Researcher: The binder covers a surface of strands, loops and short helical stretches on a WYL domain-containing protein from Coriobacteriia.

The target sequence is MIYYTDDSRRRVSRFDAEQQVCETYDFTLGRWVFDTEVFGTQSGDLWLDEIGQKEAETIIRKRDKALHR

The starting nanobody is QVQLVESGGGVVQTGDSLMLSCTVSGHITDDAIYGWFRQTPRKQREFVAAIYRVSGKEIYGNSVKGRFTVSRDNAKNMVYLRMNSLKPEDTAVYFCAVANIEHEGGGRIKIRSYWGQGTQVTVSS

Computed backbone of the complex, before any changes:
């Protein structure tokens, strides 16, 4: 399982080619869901940078806390 | 350089079945994911189904689960959507798509997506 974020560090995605995982954290539902945004809305590139699991958890925790202020 | 062309759309009656096909050409990565989406004039584009290219794992949108089946034939570079128990609410333009996952090195990935031009499905009462 490898975790990824975008330049804004507000999105967290996770991928595992062997276990066939392509998910993003849905902050409204509070859980991981299939990442339909990898398809985009038209032809184009999505760039993501690998992060550690602890950094992924920190991003999720910080944004979830901000949404509950 | 990836191209997708949908076919098999048409006018059918409520309760009918229909199979859509998608011909895929160009370079597709092993960890790519194929998807089906649909669009009506009044709503946002809706996710219908996805299938992992290599494993064949299937993902379905809630509105179609149990009625639609996604499949692929990698030898023929084809993706399929079998639609059963069609309802007027399934009327839409259906799009085939692929997300290629490219590893750029240095812990960076590029996900490149490609879309077909769509095929109309109309379900009459």
């Amino acid at each position: 399982m490898i975790y990824y974020t975008d330049d804004s560090r507000r999105r967290v995605s996770r991928f595992d080619a062997e276990q066939q995982v392509c998910e993003t954290y849905d902050f409204t539902l509070g859980r991981w869901v299939f990442d339909t945004e990898v398809f985009g809305t038209q032809s184009g590139d999505l760039w993501l940078d690998e992060i550690g699991q602890k950094e992924a958890e920190t991003i999720i925790r910080k944004r979830d806390k901000a949404l509950h202020r | 350089q990836v191209q997708l062309v949908e076919s098999g759309g048409g006018v059918v009656q409520t309760g009918d079945s229909l199979m859509l096909s998608c011909t895929v050409s160009g370079h597709i990565t092993d960890d790519a994911i194929y998807g089906w989406f649909r669009q009506t004039p009044r709503k946002q584009r809706e996710f219908v189904a996805a299938i992992y290219r290599v494993s064949g794992k299937e993902i379905y949108g809630n509105s179609v689960k149990g009625r639609f089946t996604v499949s692929r034939d990698n030898a023929k570079n084809m993706v399929y959507l079998r639609m059963n128990s069609l309802k007027p609410e399934d009327t839409a333009v259906y799009f085939c798509a692929v997300a290629n996952i490219e590893h750029e090195g240095g812990g960076r990935i590029k996900i490149r997506s490609y879309w077909g031009q769509g095929t109309q499905v109309t379900v009459s009462s």

Modeller: Numbering runs sequentially along each chain, with no antibody scheme. The nanobody's CDR3 pairs with the target strand around Leu46 and Leu48, while its other loops and framework gather around target Gln20, Phe34 and Phe39. Every structure and binding outcome here is computed, and none is measured.

Researcher: In CDR3, Ser113 hydrogen-bonds to the backbone of target Phe39, Gln42 and Gly44, and Tyr114 grazes target Ser43. What do Ser113Phe and Tyr114Asn together do to affinity?

Modeller: They leave predicted affinity about where it was, so the start remains the working design. Phe113 keeps the Gly44 bond and trades the others for broader packing along that target loop, perhaps an even exchange. Asn114 still only grazes Ser43.

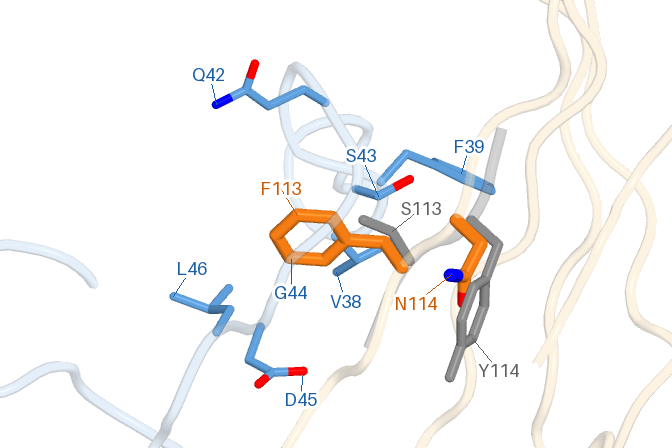
Ser113Phe and Tyr114Asn near target Phe39 and Gln42 to Leu46, with old side chains gray, new ones orange and target residues blue. The close-ups each come from a single predicted structure, whose polar contacts are dashed; the text goes by what most predictions agree on, which may be fewer bonds.

Researcher: Val54 in CDR2 has no steady target contact. Does Val54Gly improve recognition?

Modeller: No, predicted recognition is essentially unaffected. Gly54 brushes target Gln20, and binder Lys57 loses its hydrogen bond there. The valine probably contributes little.

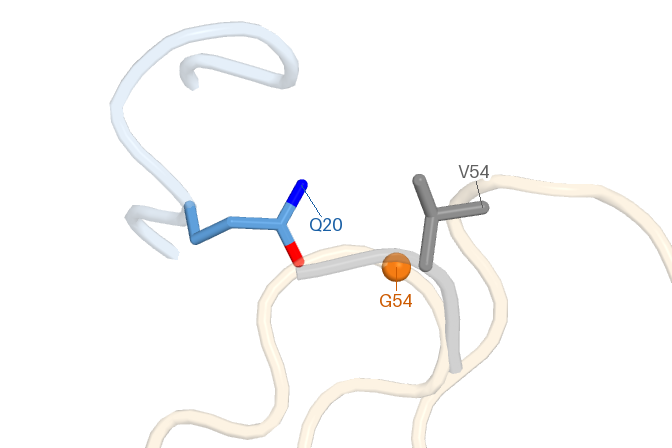
Val54Gly beside target Gln20.

Researcher: Ile33 in CDR1 packs against target Cys22, Phe34 and Phe39. Tyr52 in CDR2 rests on target Gln20 and Cys22 and hydrogen-bonds to their backbone. Weaker or stronger with Ile33Leu and Tyr52Arg?

Modeller: Neither, by prediction. Leu33 keeps both phenylalanines but loses Cys22, and Arg52 only skims target Phe15 and Gln20. A new salt bridge from binder Arg108 to target Asp7 may offset the losses.

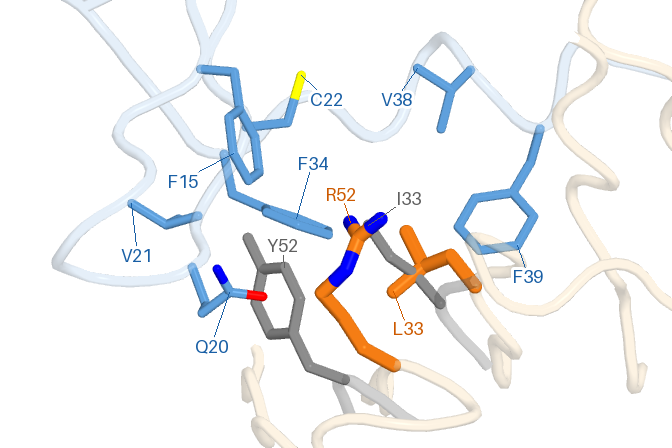
Ile33Leu and Tyr52Arg among target Phe15, Gln20, Cys22, Phe34 and Phe39.

Researcher: Glu104 in CDR3 lies against target Trp47. Is Glu104Met worth synthesizing for tighter binding?

Modeller: Probably not, as modelled binding looks unchanged. Methionine lies against the same ring, suggesting that this contact does not need a charge.

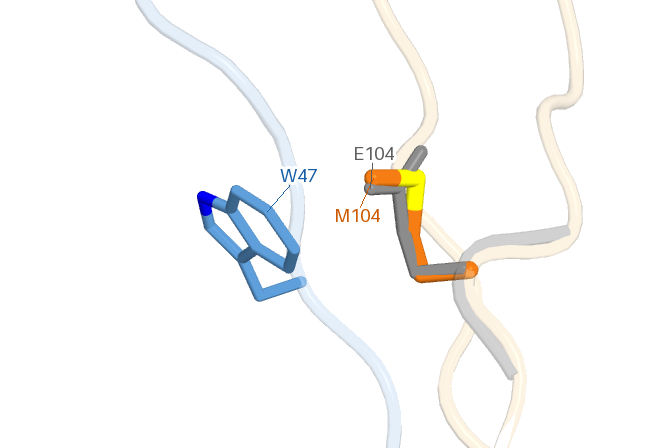
Glu104Met next to target Trp47.

Researcher: Ala50 in CDR2 contacts target Phe34, and Tyr114 grazes target Ser43. How do Ala50His and Tyr114Glu affect affinity?

Modeller: They reduce predicted affinity. His50 still meets Phe34 and Glu114 hydrogen-bonds to Ser43, but binder Tyr52 loses its packing on target Cys22, and binder Ile101 leaves target Phe15. The larger histidine may nudge the binder aside, though either mutation could be responsible.

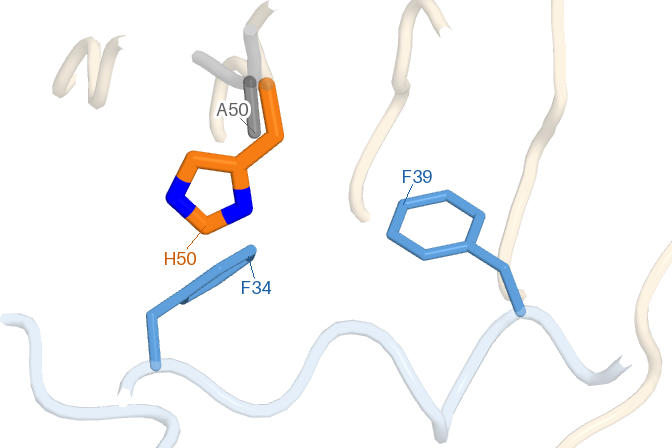
Ala50His with target Phe34 and Phe39.

Researcher: Take Tyr52Arg alone, replacing the tyrosine bonded to target Gln20 and Cys22. Does recognition improve?

Modeller: No, it is predicted to stay about level. Arg52 makes only glancing contact with Gln20, so the tyrosine's hydrogen bonds appear dispensable.

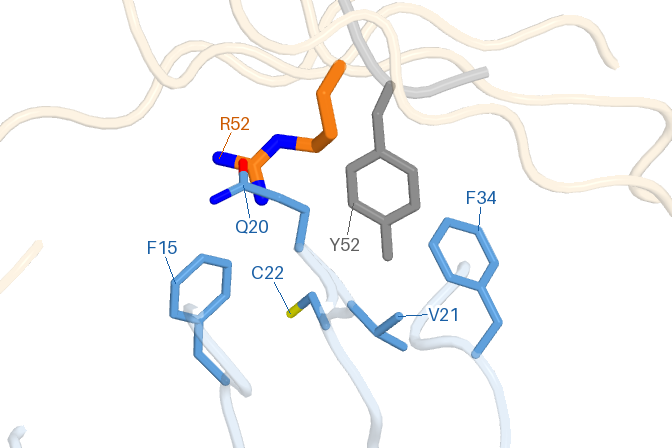
Tyr52Arg near target Phe15, Gln20, Val21, Cys22 and Phe34.

Researcher: The binder's Tyr34, in CDR1, hardly reaches target Phe39. Is binding weaker or stronger with Tyr34Phe?

Modeller: Neither, in the predictions. The new ring is just as marginal to the interface, so the hydroxyl probably matters little.

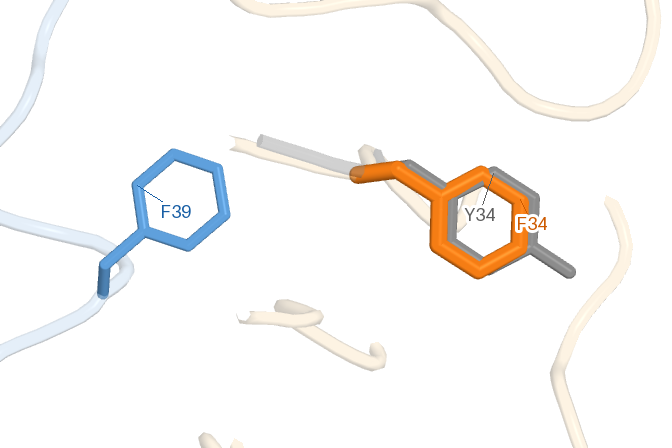
Tyr34Phe beside target Phe39.

Researcher: Tyr52 bonds to target Gln20 and Cys22, and Ser113 to target Phe39, Gln42 and Gly44. Is a design with Tyr52Phe and Ser113Pro worth making?

Modeller: Probably not, since computed binding hardly moves. Both positions lose their hydrogen bonds, but Phe52 covers target Gln20, Val21 and Cys22, and Pro113 sits against target Phe39 and Gly40. Nonpolar packing may make up the difference.

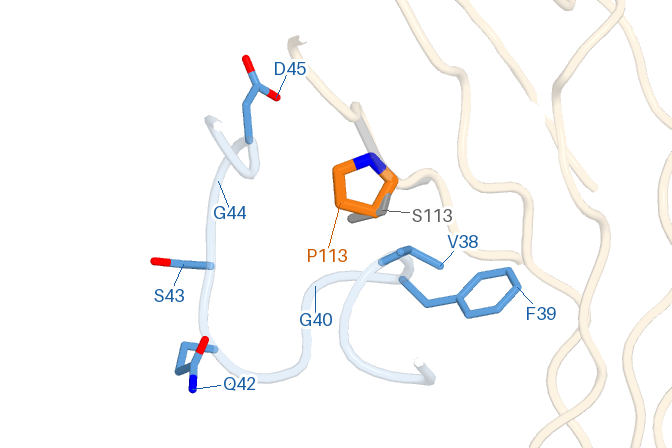
Ser113Pro beside the target stretch from Val38 to Asp45.

Researcher: Lys110 in CDR3 rests on target Asp45 and Trp47, and Tyr52 on target Gln20 and Cys22. What do Tyr52Arg and Lys110Pro do to affinity?

Modeller: They lower it in the predictions. Arg52 contacts target Phe15 and Gln20, Pro110 keeps only Trp47, and binder Glu104 slips off that ring. Since Tyr52Arg alone is neutral, the proline is the likelier cause, perhaps straining the stretch that pairs with the target strand.

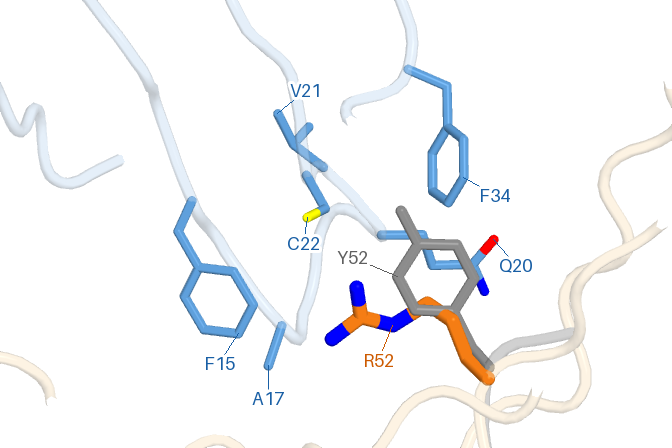
Tyr52Arg near target Phe15, Ala17, Gln20 and Cys22.

Researcher: Ile109 in CDR3 packs against target Tyr4, Phe15 and Leu48, and shares a backbone hydrogen bond with Leu48. Does Ile109Pro improve recognition when joined by Tyr52Arg, at the Gln20 and Cys22 contact?

Modeller: No, predicted recognition worsens. Arg52 rests on Gln20, while Pro109 loses Phe15 and the Leu48 bond. Binder Gly107 also loses its backbone bond to target Glu50. Proline has no amide hydrogen to donate, so it probably unzips this part of the strand pairing.

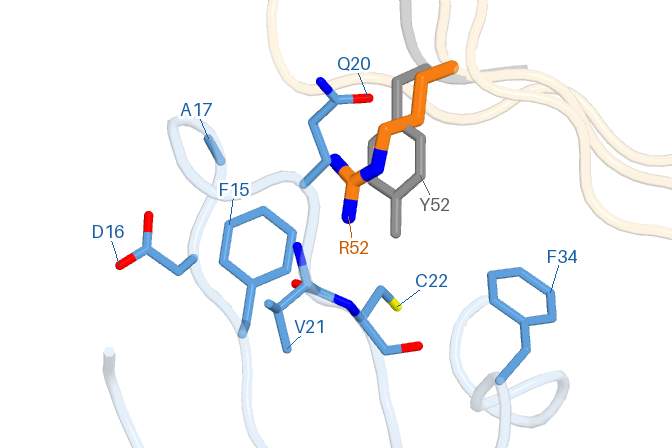
Tyr52Arg with target Phe15 to Ala17, Gln20 to Cys22, and Phe34.

Researcher: Arg108 in CDR3 lies on target Trp47 and forms a salt bridge with target Asp49, while Ser113 bonds to the target backbone around Gln42. Weaker or stronger with Arg108Ile and Ser113Asp?

Modeller: Weaker, by prediction. Ile108 keeps Trp47 without the salt bridge, and Asp113 touches target Phe39 and Gly40 without hydrogen bonds. Proline at 113 drops those bonds with no net cost, so a negative charge near backbone carbonyls may be the trouble. The mutations are not separated, however.

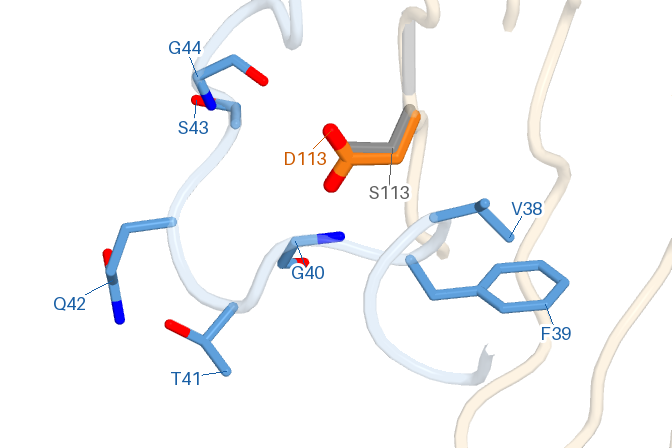
Ser113Asp against the target segment from Val38 to Gly44.

Researcher: Asp31 in CDR1 has no lasting target contact, and Ala99 in CDR3 sits against target Val38 and Phe39. Is the design with Asp31Ser and Ala99Ser worth synthesizing?

Modeller: Yes, likely so. It is predicted to bind better and becomes the working design. Ser99 keeps the packing and adds a hydrogen bond to the Val38 backbone, while Ser31 brushes target Phe15 and Ala17. A small hydroxyl plausibly suits this tight spot, but removing the aspartate from an acidic target's vicinity could also help.

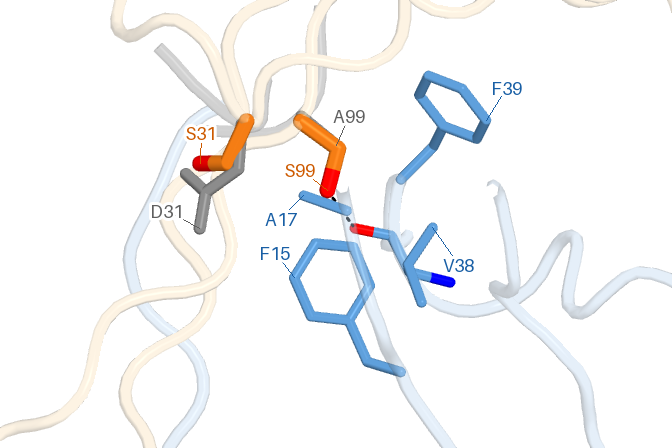
Asp31Ser and Ala99Ser with target Phe15, Ala17, Val38 and Phe39.

Researcher: In this working design, His103 in CDR3 touches target Ile2. What does His103Arg do to affinity?

Modeller: It raises predicted affinity, and the mutation is carried forward. Arg103 keeps Ile2 and reaches target Glu50 to form a salt bridge, while binder Ile109 and Ile111 settle against target Leu48. The long, positive side chain probably helps secure this end of CDR3.

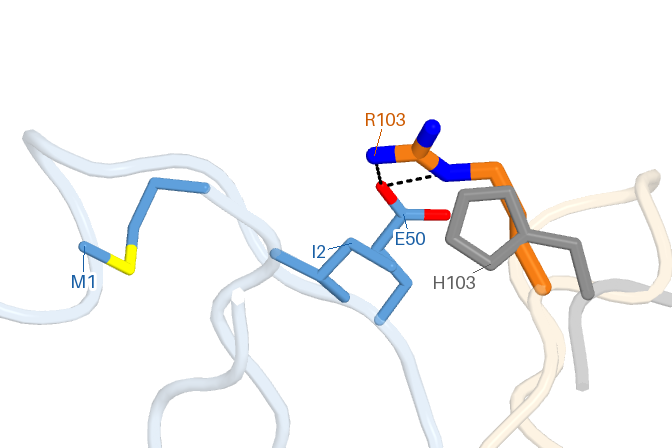
His103Arg near target Met1, Ile2 and Glu50.

Researcher: Gly107 in CDR3 has a backbone bond with target Glu50, and Tyr52 still bonds to target Gln20 and Cys22. Do Tyr52Asn and Gly107Asp improve recognition?

Modeller: No, modelled recognition worsens. Asn52 only skims target Gln19 and Gln20. Asp107 keeps the backbone bond but puts a negative charge beside Glu50, and binder Arg103 loses its packing on Ile2 and Glu50. Repulsion is plausible, though the smaller residue at 52 may contribute.

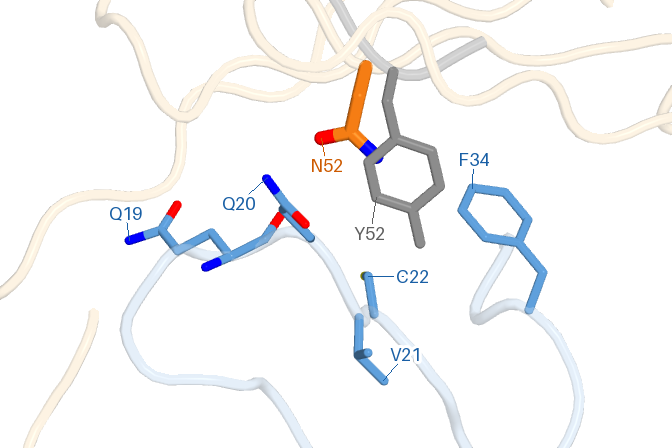
Tyr52Asn near target Gln19 to Cys22 and Phe34.

Researcher: Lys57 in CDR2 now has only slight contact with target Gln20. Weaker or stronger with Lys57Asp?

Modeller: Neither is predicted. Asp57 is equally peripheral, which probably explains why reversing the charge matters so little.

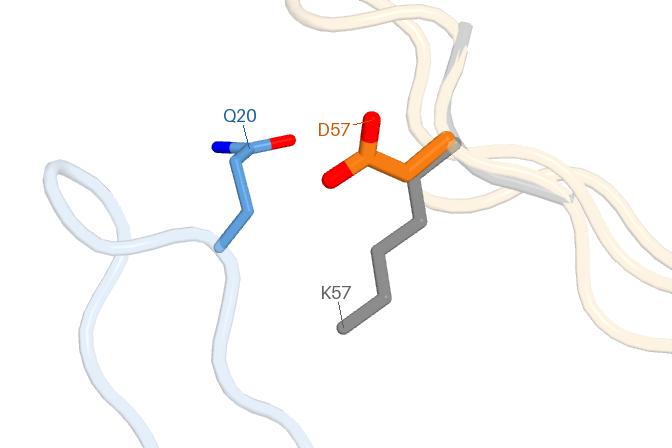
Lys57Asp beside target Gln20.

Researcher: Ile101 in CDR3 packs against target Phe15 and Val38, while Lys57 grazes target Gln20. Is the combination of Lys57Tyr and Ile101Asn worth making?

Modeller: No, it is predicted to bind far worse. Neither new residue holds a steady target contact, and binder Arg45 and Tyr52 lose hydrogen bonds to target Thr41 and Gln20, respectively. Because position 57 tolerates aspartate, I suspect the loss of isoleucine from a hydrophobic patch, although tyrosine is not cleared.

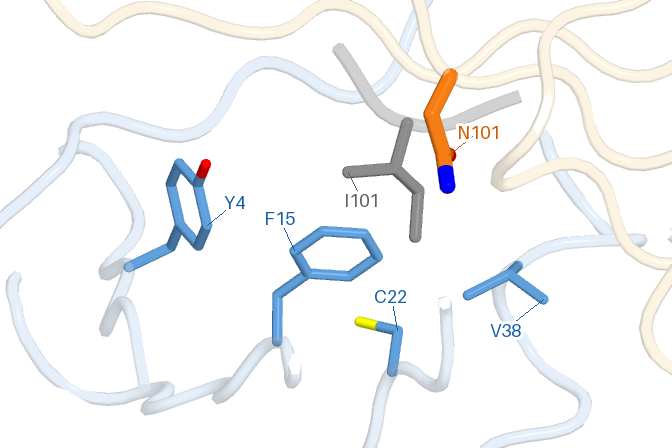
Ile101Asn among target Tyr4, Phe15, Cys22 and Val38.

Researcher: In the working design, Arg108 rests on target Trp47 without a steady salt bridge. What does Arg108Asn do to affinity?

Modeller: It leaves computed affinity much the same. Asn108 loses Trp47 and just brushes target Leu48 and Asp49, so the arginine appears optional in this setting.

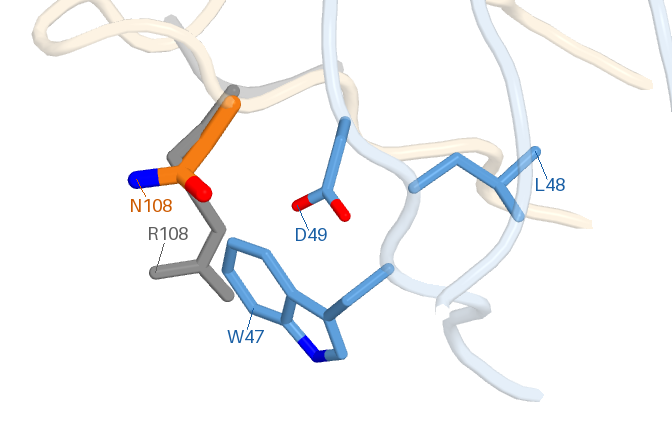
Arg108Asn along target Trp47, Leu48 and Asp49.

Researcher: Gly35 in CDR1 lies just within reach of target Phe39. Does Gly35Tyr improve recognition?

Modeller: No, predicted recognition is far worse. Tyr35 contacts target Phe34 and Val38, but binder Phe37 loses target Phe39 and binder Ile33 loses target Cys22. The glycine probably leaves room for the target, and a bulky ring there disrupts the fit.

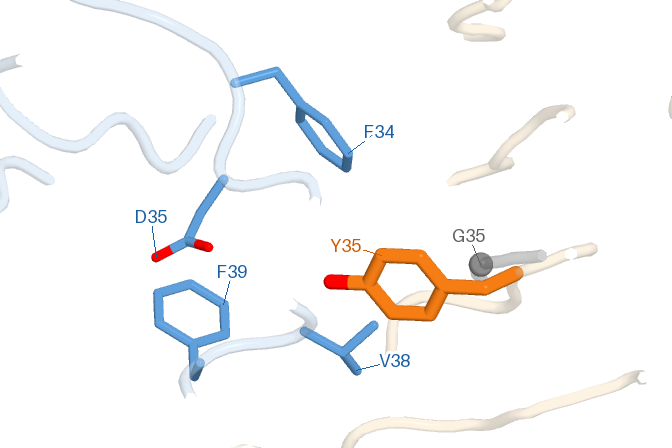
Gly35Tyr with target Phe34, Asp35, Val38 and Phe39.

Researcher: Tyr52 still packs against target Gln20 and Cys22 and bonds to their backbone. Weaker or stronger with Tyr52Trp?

Modeller: Stronger, by prediction, so it joins the working design. Trp52 gives up the hydrogen bonds but spreads across target Phe15, Ala17, Gln20, Val21 and Cys22. Its broad ring probably covers this patch more fully than the other residues tried.

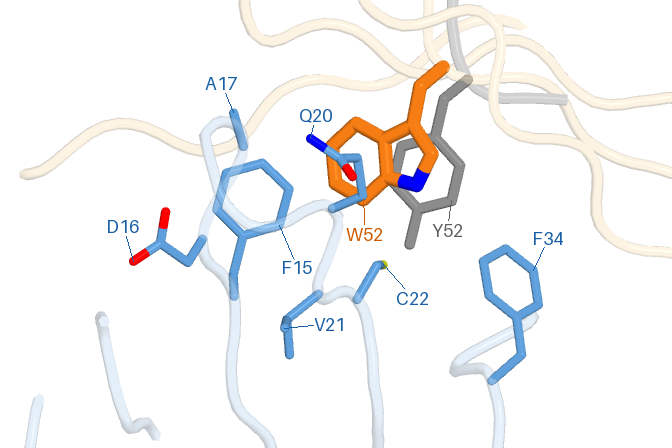
Tyr52Trp with target Phe15 to Ala17, Gln20 to Cys22, and Phe34.

Researcher: Which design is best overall?

Modeller: The one carrying Asp31Ser, Tyr52Trp, Ala99Ser and His103Arg. It is predicted to bind far better than the start, with a confidently modelled interface.

Its sequence is QVQLVESGGGVVQTGDSLMLSCTVSGHITDSAIYGWFRQTPRKQREFVAAIWRVSGKEIYGNSVKGRFTVSRDNAKNMVYLRMNSLKPEDTAVYFCAVSNIEREGGGRIKIRSYWGQGTQVTVSS

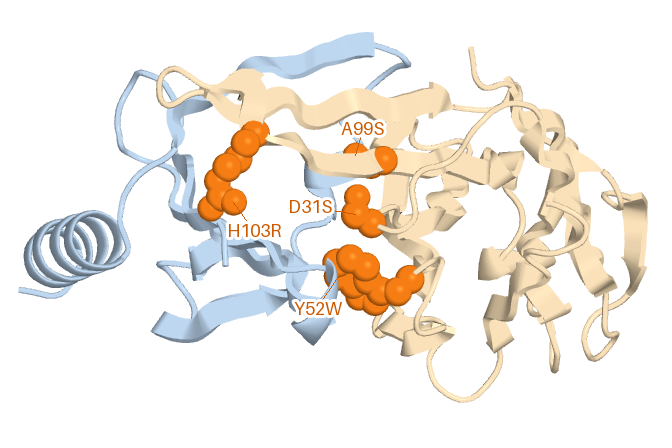
The final complex, with the target pale blue, the binder pale orange and side chains that differ from the start as orange spheres.

Researcher: What does this target want from a binder?

Modeller: The predictions favor a CDR3 whose backbone pairs with target Gly44, Leu46, Leu48 and Glu50. Hydrophobic side chains at binder positions 101, 109 and 111 cover the patch formed by target Tyr4, Phe15, Val38 and Leu48. Binder Ile33, Phe37, Phe47 and Trp115 pack around target Phe34 and Phe39, although those three framework positions are not varied here.

They also favor a broad aromatic ring at binder position 52, a long positive side chain at 103 facing target Glu50, and serine at 99 for the target's Val38 backbone, a gain seen only together with Ser31.

They argue against bulk at binder position 35 and proline at 109 or 110. Less certainly, because the evidence comes from paired mutations, they disfavor a polar residue at 101, a large one at 50 and negative charge at 107 or 113.